Q: The target is the bacterial DNA protection during starvation protein: MEINTGMSSEQRATVGGGLAKLLADTYVLYLKTQNFHWNITGPEFFSLHKLTEMQYEEMAVGIDEIAERIRALGFYVEGSMEAFLNLSSVTEDHKVYPKHDLIHHLVEAHEVVIKDGRILSSLAEKENDPATVDLMGRRLGFHEKAAWMLRESL

The starting design is a 77-residue minibinder: DDEEKEKKRKKLLSLAKRKLKKLEEAAENDDEDDEIVKQARKWKLKYMKIALKGIKNDPDLLAQFLRNAFGIEYSSQ

Structure prediction before any mutation:
Amino acid sequence: MEINTGMSSEQRATVGGGLAKLLADTYVLYLKTQNFHWNITGPEFFSLHKLTEMQYEEMAVGIDEIAERIRALGFYVEGSMEAFLNLSSVTEDHKVYPKHDLIHHLVEAHEVVIKDGRILSSLAEKENDPATVDLMGRRLGFHEKAAWMLRESL
Amino acid sequence: DDEEKEKKRKKLLSLAKRKLKKLEEAAENDDEDDEIVKQARKWKLKYMKIALKGIKNDPDLLAQFLRNAFGIEYSSQ
Repeated sequence: MEINTGMSSEQRATVGGGLAKLLADTYVLYLKTQNFHWNITGPEFFSLHKLTEMQYEEMAVGIDEIAERIRALGFYVEGSMEAFLNLSSVTEDHKVYPKHDLIHHLVEAHEVVIKDGRILSSLAEKENDPATVDLMGRRLGFHEKAAWMLRESL
Repeated sequence: DDEEKEKKRKKLLSLAKRKLKKLEEAAENDDEDDEIVKQARKWKLKYMKIALKGIKNDPDLLAQFLRNAFGIEYSSQ
């Protein structure tokens, strides 16, 4: 069935491409956060364990919202780790790092997602997609708060 | 029916690849000054290549891809 929502196919494809990028960024960050949550030890264990639990659980919801927006615009979602790593500007930690460095890496990863989300928000506004602008407002709010809370744990 | 479905798939895939190639060539000659627009074109192209790889075995998804990404209707189905 053809999509007739007042956005052209070109507008939907442009926004869809940005959403796919953000989905990949967010999914890699989700796993980084979960990995930290699994492996944190020491005096701050309980607070960091609970903080990062809250954060990755929220990201699971956000990931689903982003993917479903791609589908609503008429586009396939490639849900593979290979595709996410190929698309994402968030990188994985391949070594064991001190806790302080891992917190820095998480903050930096949130900032990648924030910057990509800000670009996507501007793009969605240009492409007459207020629903995606709204979604980006909510994603930006979460990630900026998450980054702040992680920075305060340094 | 299986033979006809495979002919349709091959035609749709070939067309999708040609459209992506033209989009890529246009992007390489892009003189756009707006960094947001340039970034968007890069994301769009990379995404479309990945999406096409994921759907290449399904003629109905290929038809949807062409319609939704390029505004192309394939009428022989």

How does it sit?

A: All structures and outcomes here are computed predictions, unverified by measurement. The binder's second helix makes most of the contacts. Its Trp43 lies against target Gly18, Lys21, Asp116 and Ile119, and its Tyr47 against target Gly17, Ala20 and Phe75. From the third helix, binder Asn68 hydrogen-bonds to the backbone of target Gly74. Each mutant of the binder is compared with the parent, the best design so far.

Q: What about Lys44 to His with Gly54 to Ile?

A: Both sit in the second helix, Lys44 against target Ala13 and Gly54 grazing target Tyr76 and Glu78. The pair is expected to hurt greatly. No reliable placement emerges, so contacts cannot explain why.

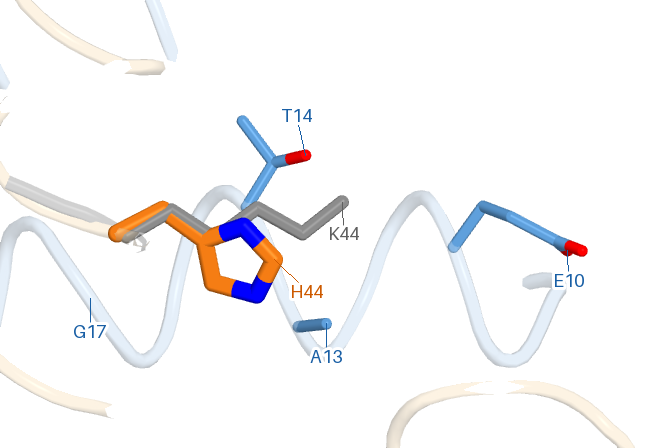
Lys44 to His near target Ala13 and Thr14, with the old side chain gray, the new one orange and target residues blue. Here and below, any dashes link polar atoms that lie close in one sampled model; the text follows the consensus of the predictions, so the two can differ.

Q: And Tyr47 to Phe with Glu73 to Lys?

A: Besides packing, Tyr47 hydrogen-bonds to the backbone of target Tyr76; Glu73, in a loop, has no lasting contact. This mutant is expected to help and becomes the parent. Phe47 loses the hydrogen bond but adds target Gly16 and Ile70, while Lys73 forms a salt bridge with target Glu2. Closer nonpolar packing, the charge pair or both could be responsible.

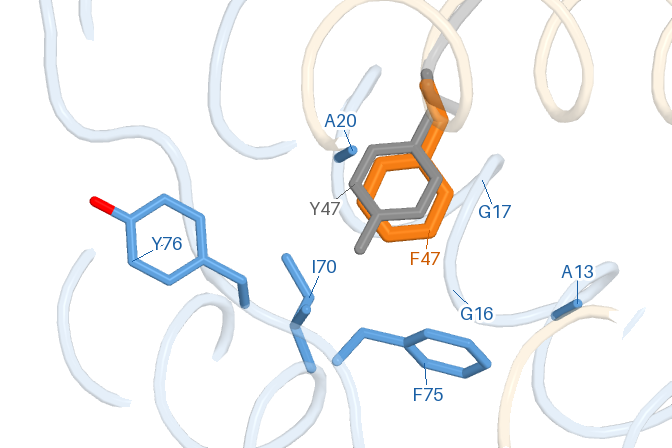
Tyr47 to Phe among target Gly16, Ala20, Ile70 and Phe75.

Q: What happens with Lys44 to Pro and Phe47 to Tyr?

A: Lys44 rests on target Ala13 and Thr14, and Phe47 fills the patch around target Ile70. Together these are expected to hurt badly, leaving no dependable pose. Proline probably disrupts the helix, though its effect is not isolated.

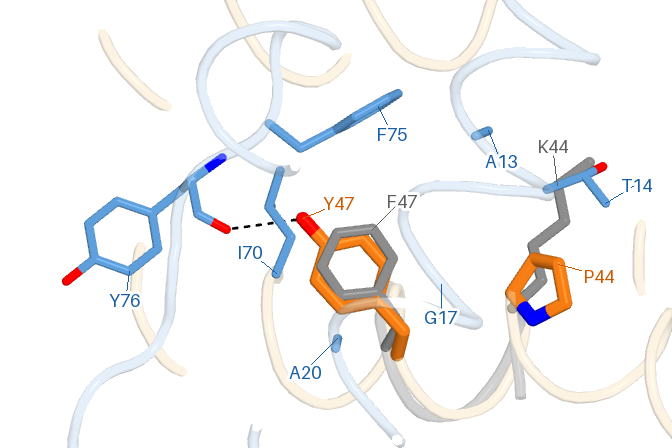
Phe47 to Tyr and Lys44 to Pro near target Ala13, Ile70 and Phe75.

Q: Ile50 to Asn with Gly71 to Ala?

A: Ile50 contacts target Glu78 and Leu87, and the loop backbone at Gly71 hydrogen-bonds to target Ser9. Little change is expected, and the parent stays. Both new residues only brush those partners, suggesting neither contact is essential.

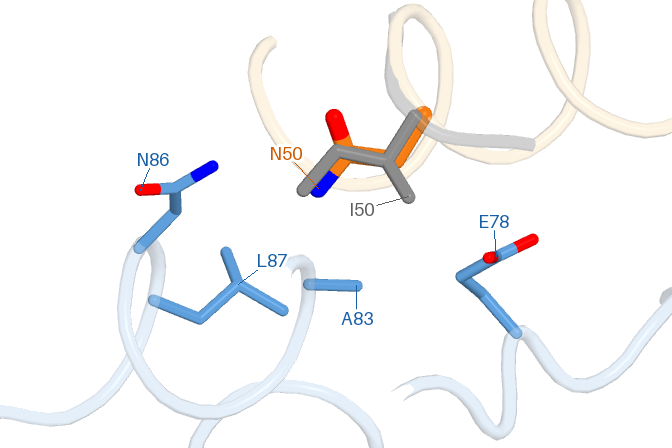
Ile50 to Asn beside target Glu78 and Leu87.

Q: How about Ala40 to Lys and Lys46 to Arg?

A: In the second helix, Ala40 meets target Leu123, while Lys46 touches target Leu87 and hydrogen-bonds to the backbone of target Asn86. These are expected to hurt greatly. Lys40 adds target Thr14 and a salt bridge to target Glu127, and Arg46 bonds further with Asn86. Binder Lys44 pairs with target Glu10, but binder Asp34 loses its salt bridge to target Lys126. Accommodating long, charged side chains may shift the helix unfavorably.

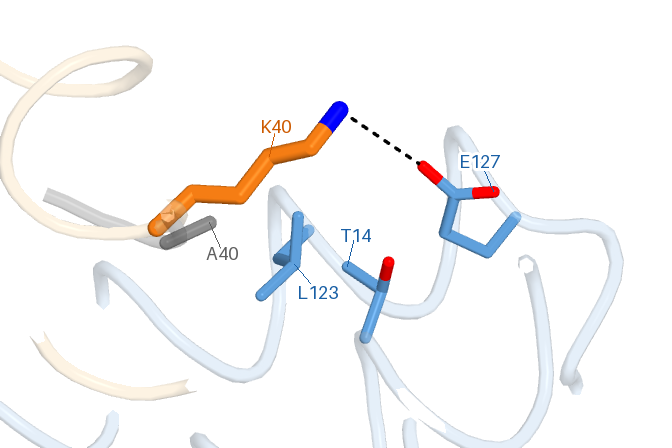
Ala40 to Lys near target Thr14, Leu123 and Glu127.

Q: Lys44 to Thr with Ile55 to Thr?

A: Lys44 lies on target Ala13 and Thr14, and Ile55 on target Tyr76. The expected effect is neutral, so neither is kept. Thr44 makes only glancing contact, and Thr55 retains Tyr76. Binder Met48 gains target Phe75, while binder Lys46 loses its hydrogen bond. Neither original side chain seems indispensable.

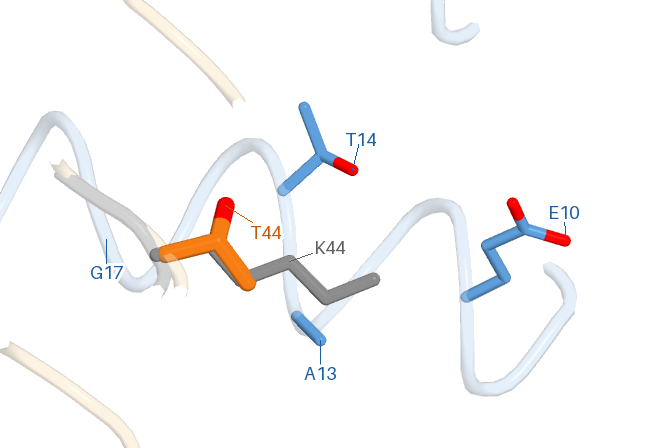
Lys44 to Thr beside target Ala13, Thr14 and Gly17.

Q: What of Phe47 to Ile and Ile55 to Val?

A: Phe47 contacts target Gly16, Gly17, Ala20, Ile70 and Phe75; Ile55 touches target Tyr76. This combination is expected to hurt severely, with no credible placement. Branched isoleucine may fail to replace a flat ring against the glycines, although Val55 could contribute.

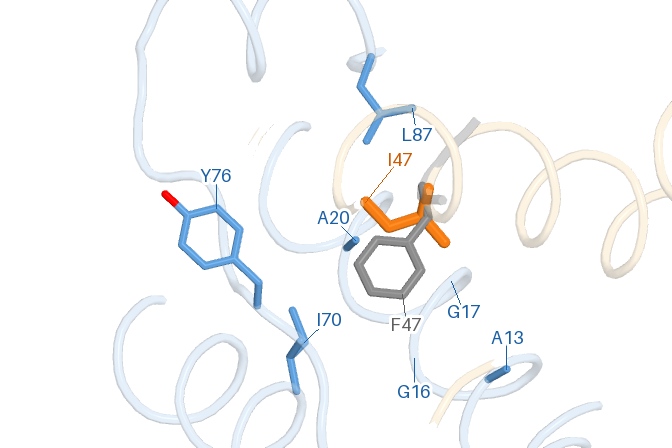
Phe47 to Ile among target Gly16, Gly17, Ala20 and Ile70.

Q: Ile36 to Ala with Lys44 to Arg?

A: Ile36, in the second helix, leans on target Leu123, and Lys44 on target Ala13 and Thr14. The mutant is expected to hurt greatly. Ala36 merely grazes target Ile119, while Arg44 adds a salt bridge to target Glu10 and a hydrogen bond to Thr14. Lost nonpolar packing may outweigh those polar gains, or arginine itself may fit poorly.

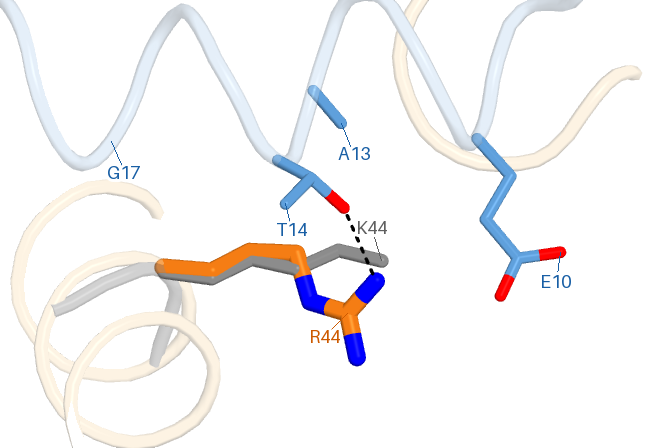
Lys44 to Arg near target Glu10, Ala13 and Thr14.

Q: And Ile36 to Asn with Phe47 to Tyr?

A: Ile36 touches target Leu123, and Phe47 reaches target Gly16 and Ile70. These are expected to hurt. Asn36 meets target Ile119 instead, and Tyr47 trades Gly16 and Ile70 for the backbone hydrogen bond to target Tyr76. Both add polarity where nonpolar packing seems preferable, so either could be responsible.

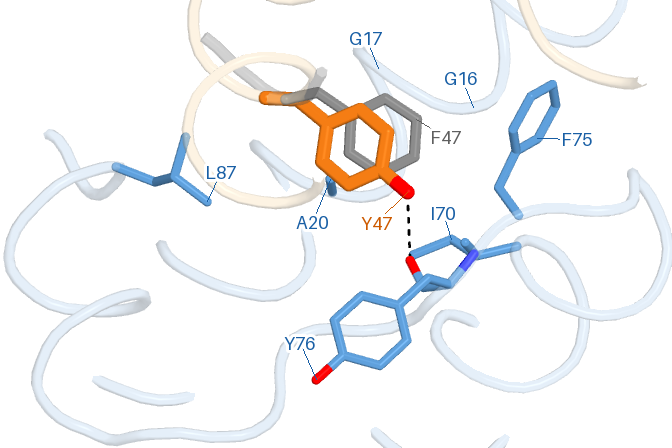
Phe47 to Tyr near target Gly16, Ile70, Phe75 and Tyr76.

Q: What about Lys46 to Phe and Met48 to Lys?

A: Lys46 engages target Asn86 and Leu87, while Met48 skims target Ala13. Expect this pair to hurt greatly. Phe46 keeps only Leu87, which binder Ile50 loses, and binder Lys48 and Lys44 both pair with target Glu10. The contacts do not clearly explain so large a penalty.

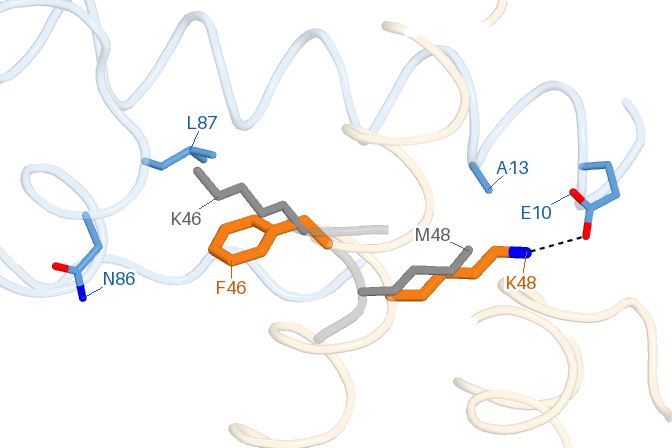
Lys46 to Phe and Met48 to Lys near target Glu10, Asn86 and Leu87.

Q: Lys44 to Trp with Ile55 to Lys?

A: Lys44 contacts target Ala13 and Thr14, and Ile55 target Tyr76. The substitutions are expected to hurt. Trp44 hydrogen-bonds to the Ala13 backbone but leaves Thr14, and Lys55 adds a salt bridge to target Glu78. Binder Asn68 loses its packing against target Gly74, perhaps because the added bulk changes the binder's seating.

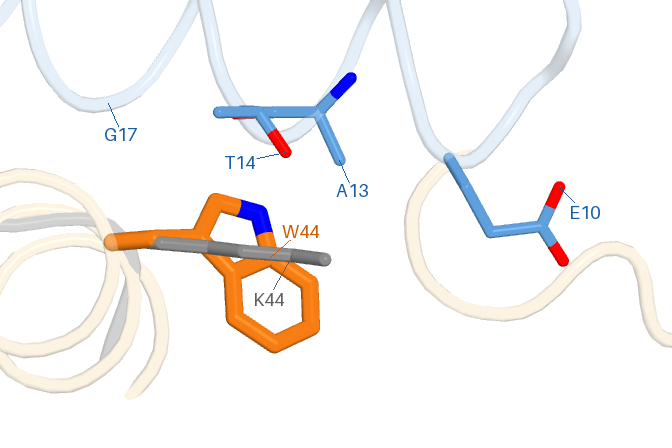
Lys44 to Trp beside target Ala13 and Thr14.

Q: How do Trp43 to Gly and Lys44 to Phe fare?

A: Trp43 spans target Gly18, Lys21, Asp116 and Ile119, next to Lys44 on target Ala13 and Thr14. They are expected to hurt badly, and no trustworthy pose remains. Removing the broad ring likely empties a central contact and loosens the helix, though Phe44 may share the blame.

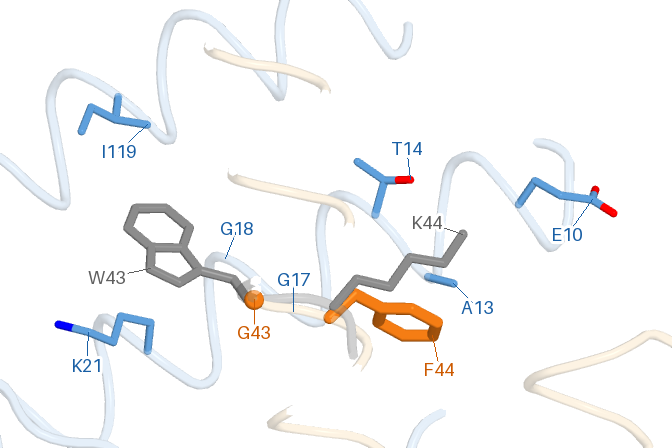
Trp43 to Gly and Lys44 to Phe near target Ala13, Gly18, Lys21 and Ile119.

Q: Asp34 to Ala with Ala40 to Gly?

A: Asp34, in a loop, pairs with target Lys126, and Ala40 touches target Leu123. This is expected to hurt. Ala34 has no steady partner and Gly40 scarcely reaches Leu123, although binder Trp43 now does. Binder Asn68 also loses target Phe75. The missing charge pair, thinner packing or a more flexible helix could each matter.

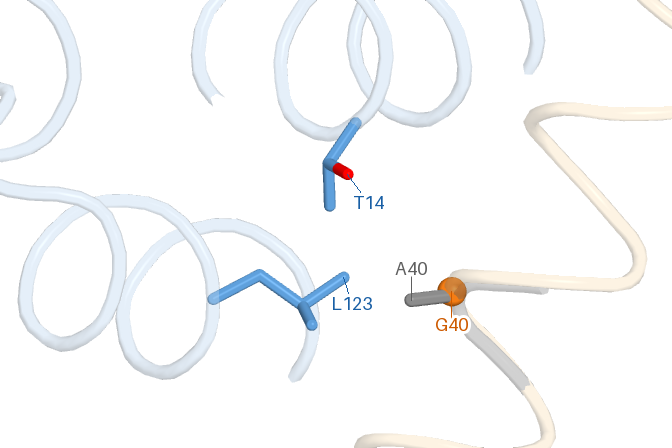
Ala40 to Gly near target Thr14 and Leu123.

Q: And Ala51 to Gln with Phe65 to Leu?

A: They sit in the second and third helices, neither steadily touching the target. The pair is expected to help, and both pass into the new parent. Gln51, Leu65 and binder Ala69 all settle against target Phe75, and Gln51 hydrogen-bonds to the backbone of target Tyr76. Enclosing that ring while satisfying the adjacent backbone plausibly outweighs the hydrogen bond that binder Lys46 loses.

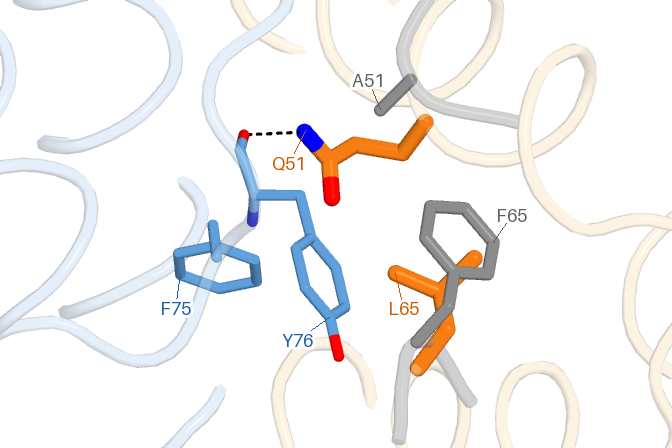
Ala51 to Gln and Phe65 to Leu beside target Phe75 and Tyr76.

Q: What about Ala40 to Gly with Lys44 to Thr?

A: In this parent, Ala40 meets target Leu123 and Lys44 target Ala13. No real difference is expected, so the parent stands. Thr44 keeps Ala13, while Gly40 nearly loses Leu123. Binder Trp43 reaches Leu123 and binder Val37 reaches target Lys126, which may compensate.

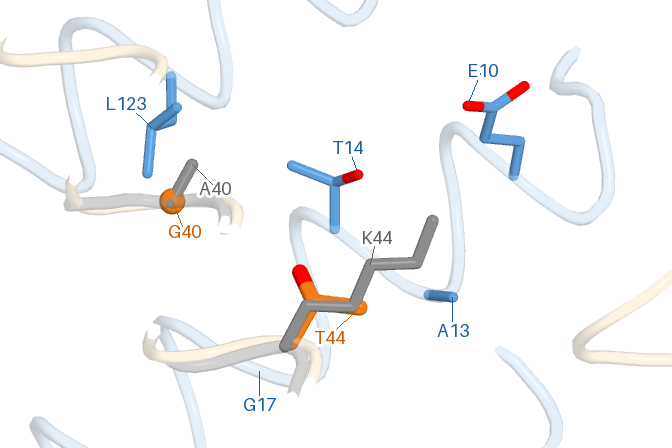
Lys44 to Thr and Ala40 to Gly near target Ala13 and Leu123.

Q: Lys44 to Thr with Ile55 to Thr, on this parent?

A: Lys44 touches target Ala13, and Ile55 now lacks a stable contact. The mutant is expected neither to help nor to hurt, and is not carried forward. Thr44 brushes target Ala13 and Thr14, Thr55 stays free, and binder Asn68 exchanges target Phe75 for a hydrogen bond to target Arg12. Both substituted side chains appear to contribute little.

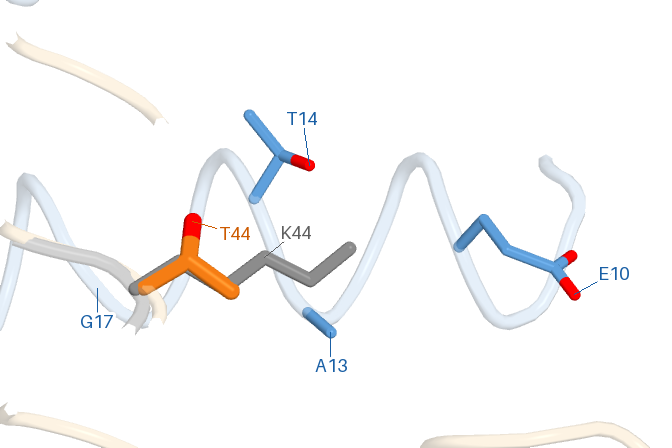
Lys44 to Thr near target Glu10, Ala13 and Thr14.

Q: Gln39 to Ile and Ala40 to Ile?

A: These helix neighbors rest on target Ile119 and Leu123, respectively. The expected result is about even, leaving the parent unchanged. Both isoleucines keep those partners, binder Ile36 moves from Leu123 to Ile119, and binder Asp34 loses its salt bridge. Nonpolar bulk seems tolerated here, without net benefit.

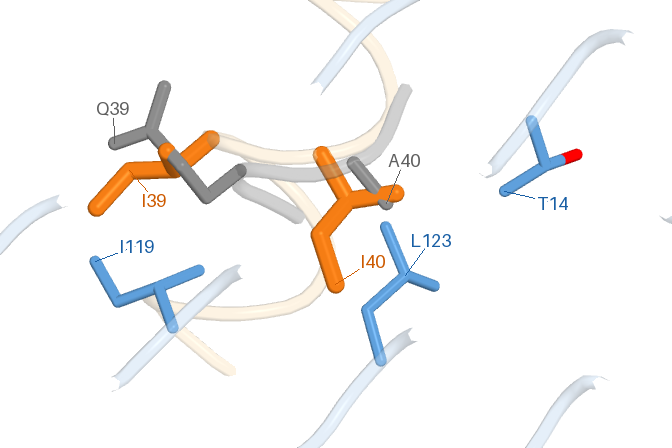
Ala40 to Ile and Gln39 to Ile beside target Ile119 and Leu123.

Q: How about Leu65 to Ala with Arg67 to Lys?

A: From the third helix, Leu65 contacts target Phe75 and Arg67 target Glu2. The pair is expected to hurt. Ala65 loses contact, and Lys67 only grazes target Glu2 and Ser9. Binder Asn68 loses Phe75 and its hydrogen bond to target Gly74, and binder Asp34 loses its salt bridge. A less anchored third helix probably outweighs gains such as binder Lys19 pairing with target Glu10.

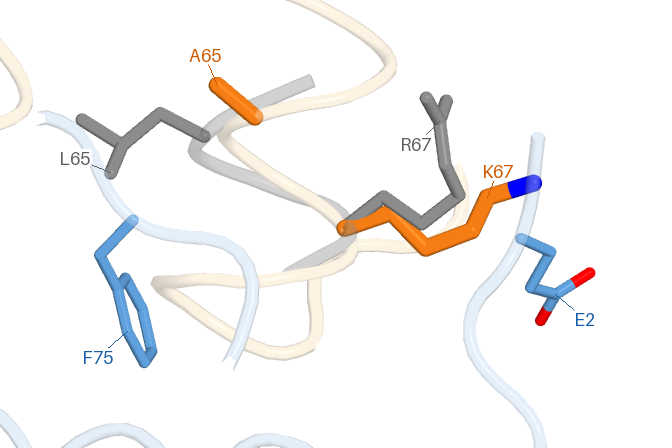
Arg67 to Lys and Leu65 to Ala near target Glu2 and Phe75.

Q: Which design comes out best?

A: The one carrying Tyr47 to Phe, Ala51 to Gln, Phe65 to Leu and Glu73 to Lys, predicted to be far better than the start: DDEEKEKKRKKLLSLAKRKLKKLEEAAENDDEDDEIVKQARKWKLKFMKIQLKGIKNDPDLLAQLLRNAFGIKYSSQ

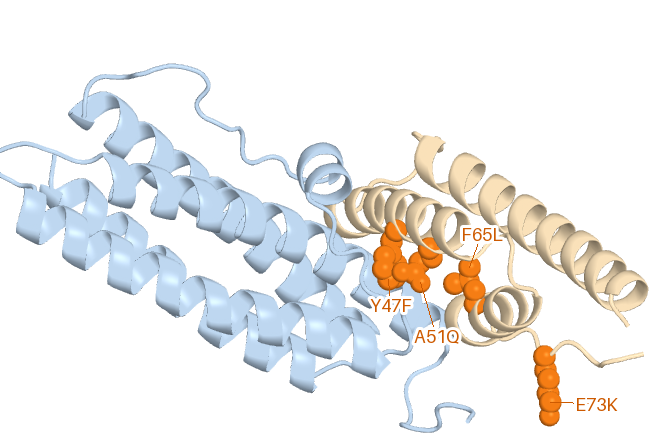
The whole final complex, target pale blue and binder pale orange, with side chains that differ from the start as orange spheres.

Q: What does this target want from a binder?

A: Since substitutions come in pairs, individual roles are inferred. The predictions favor an aromatic core on the binder: Trp43 across target Gly18, Lys21 and Ile119, and Phe47 against target Gly16, Gly17, Ala20 and Ile70. They also favor surrounding target Phe75 with binder Phe47, Gln51, Leu65, Asn68 and Ala69, with Gln51 and Asn68 hydrogen-bonding to the nearby target backbone. Nonpolar binder Ile36 and Ala40 cover target Leu123. Salt bridges look less decisive: that of binder Asp34 can go without net cost, and that of binder Lys73 is absent from the final interface.

Threonine is tolerated at binder positions 44 and 55. The predictions argue against removing either core ring, shrinking binder positions 36 or 65, placing lysine at 40, or putting proline or bulkier residues at 44. New charge pairs alone are a poor guide to a better design.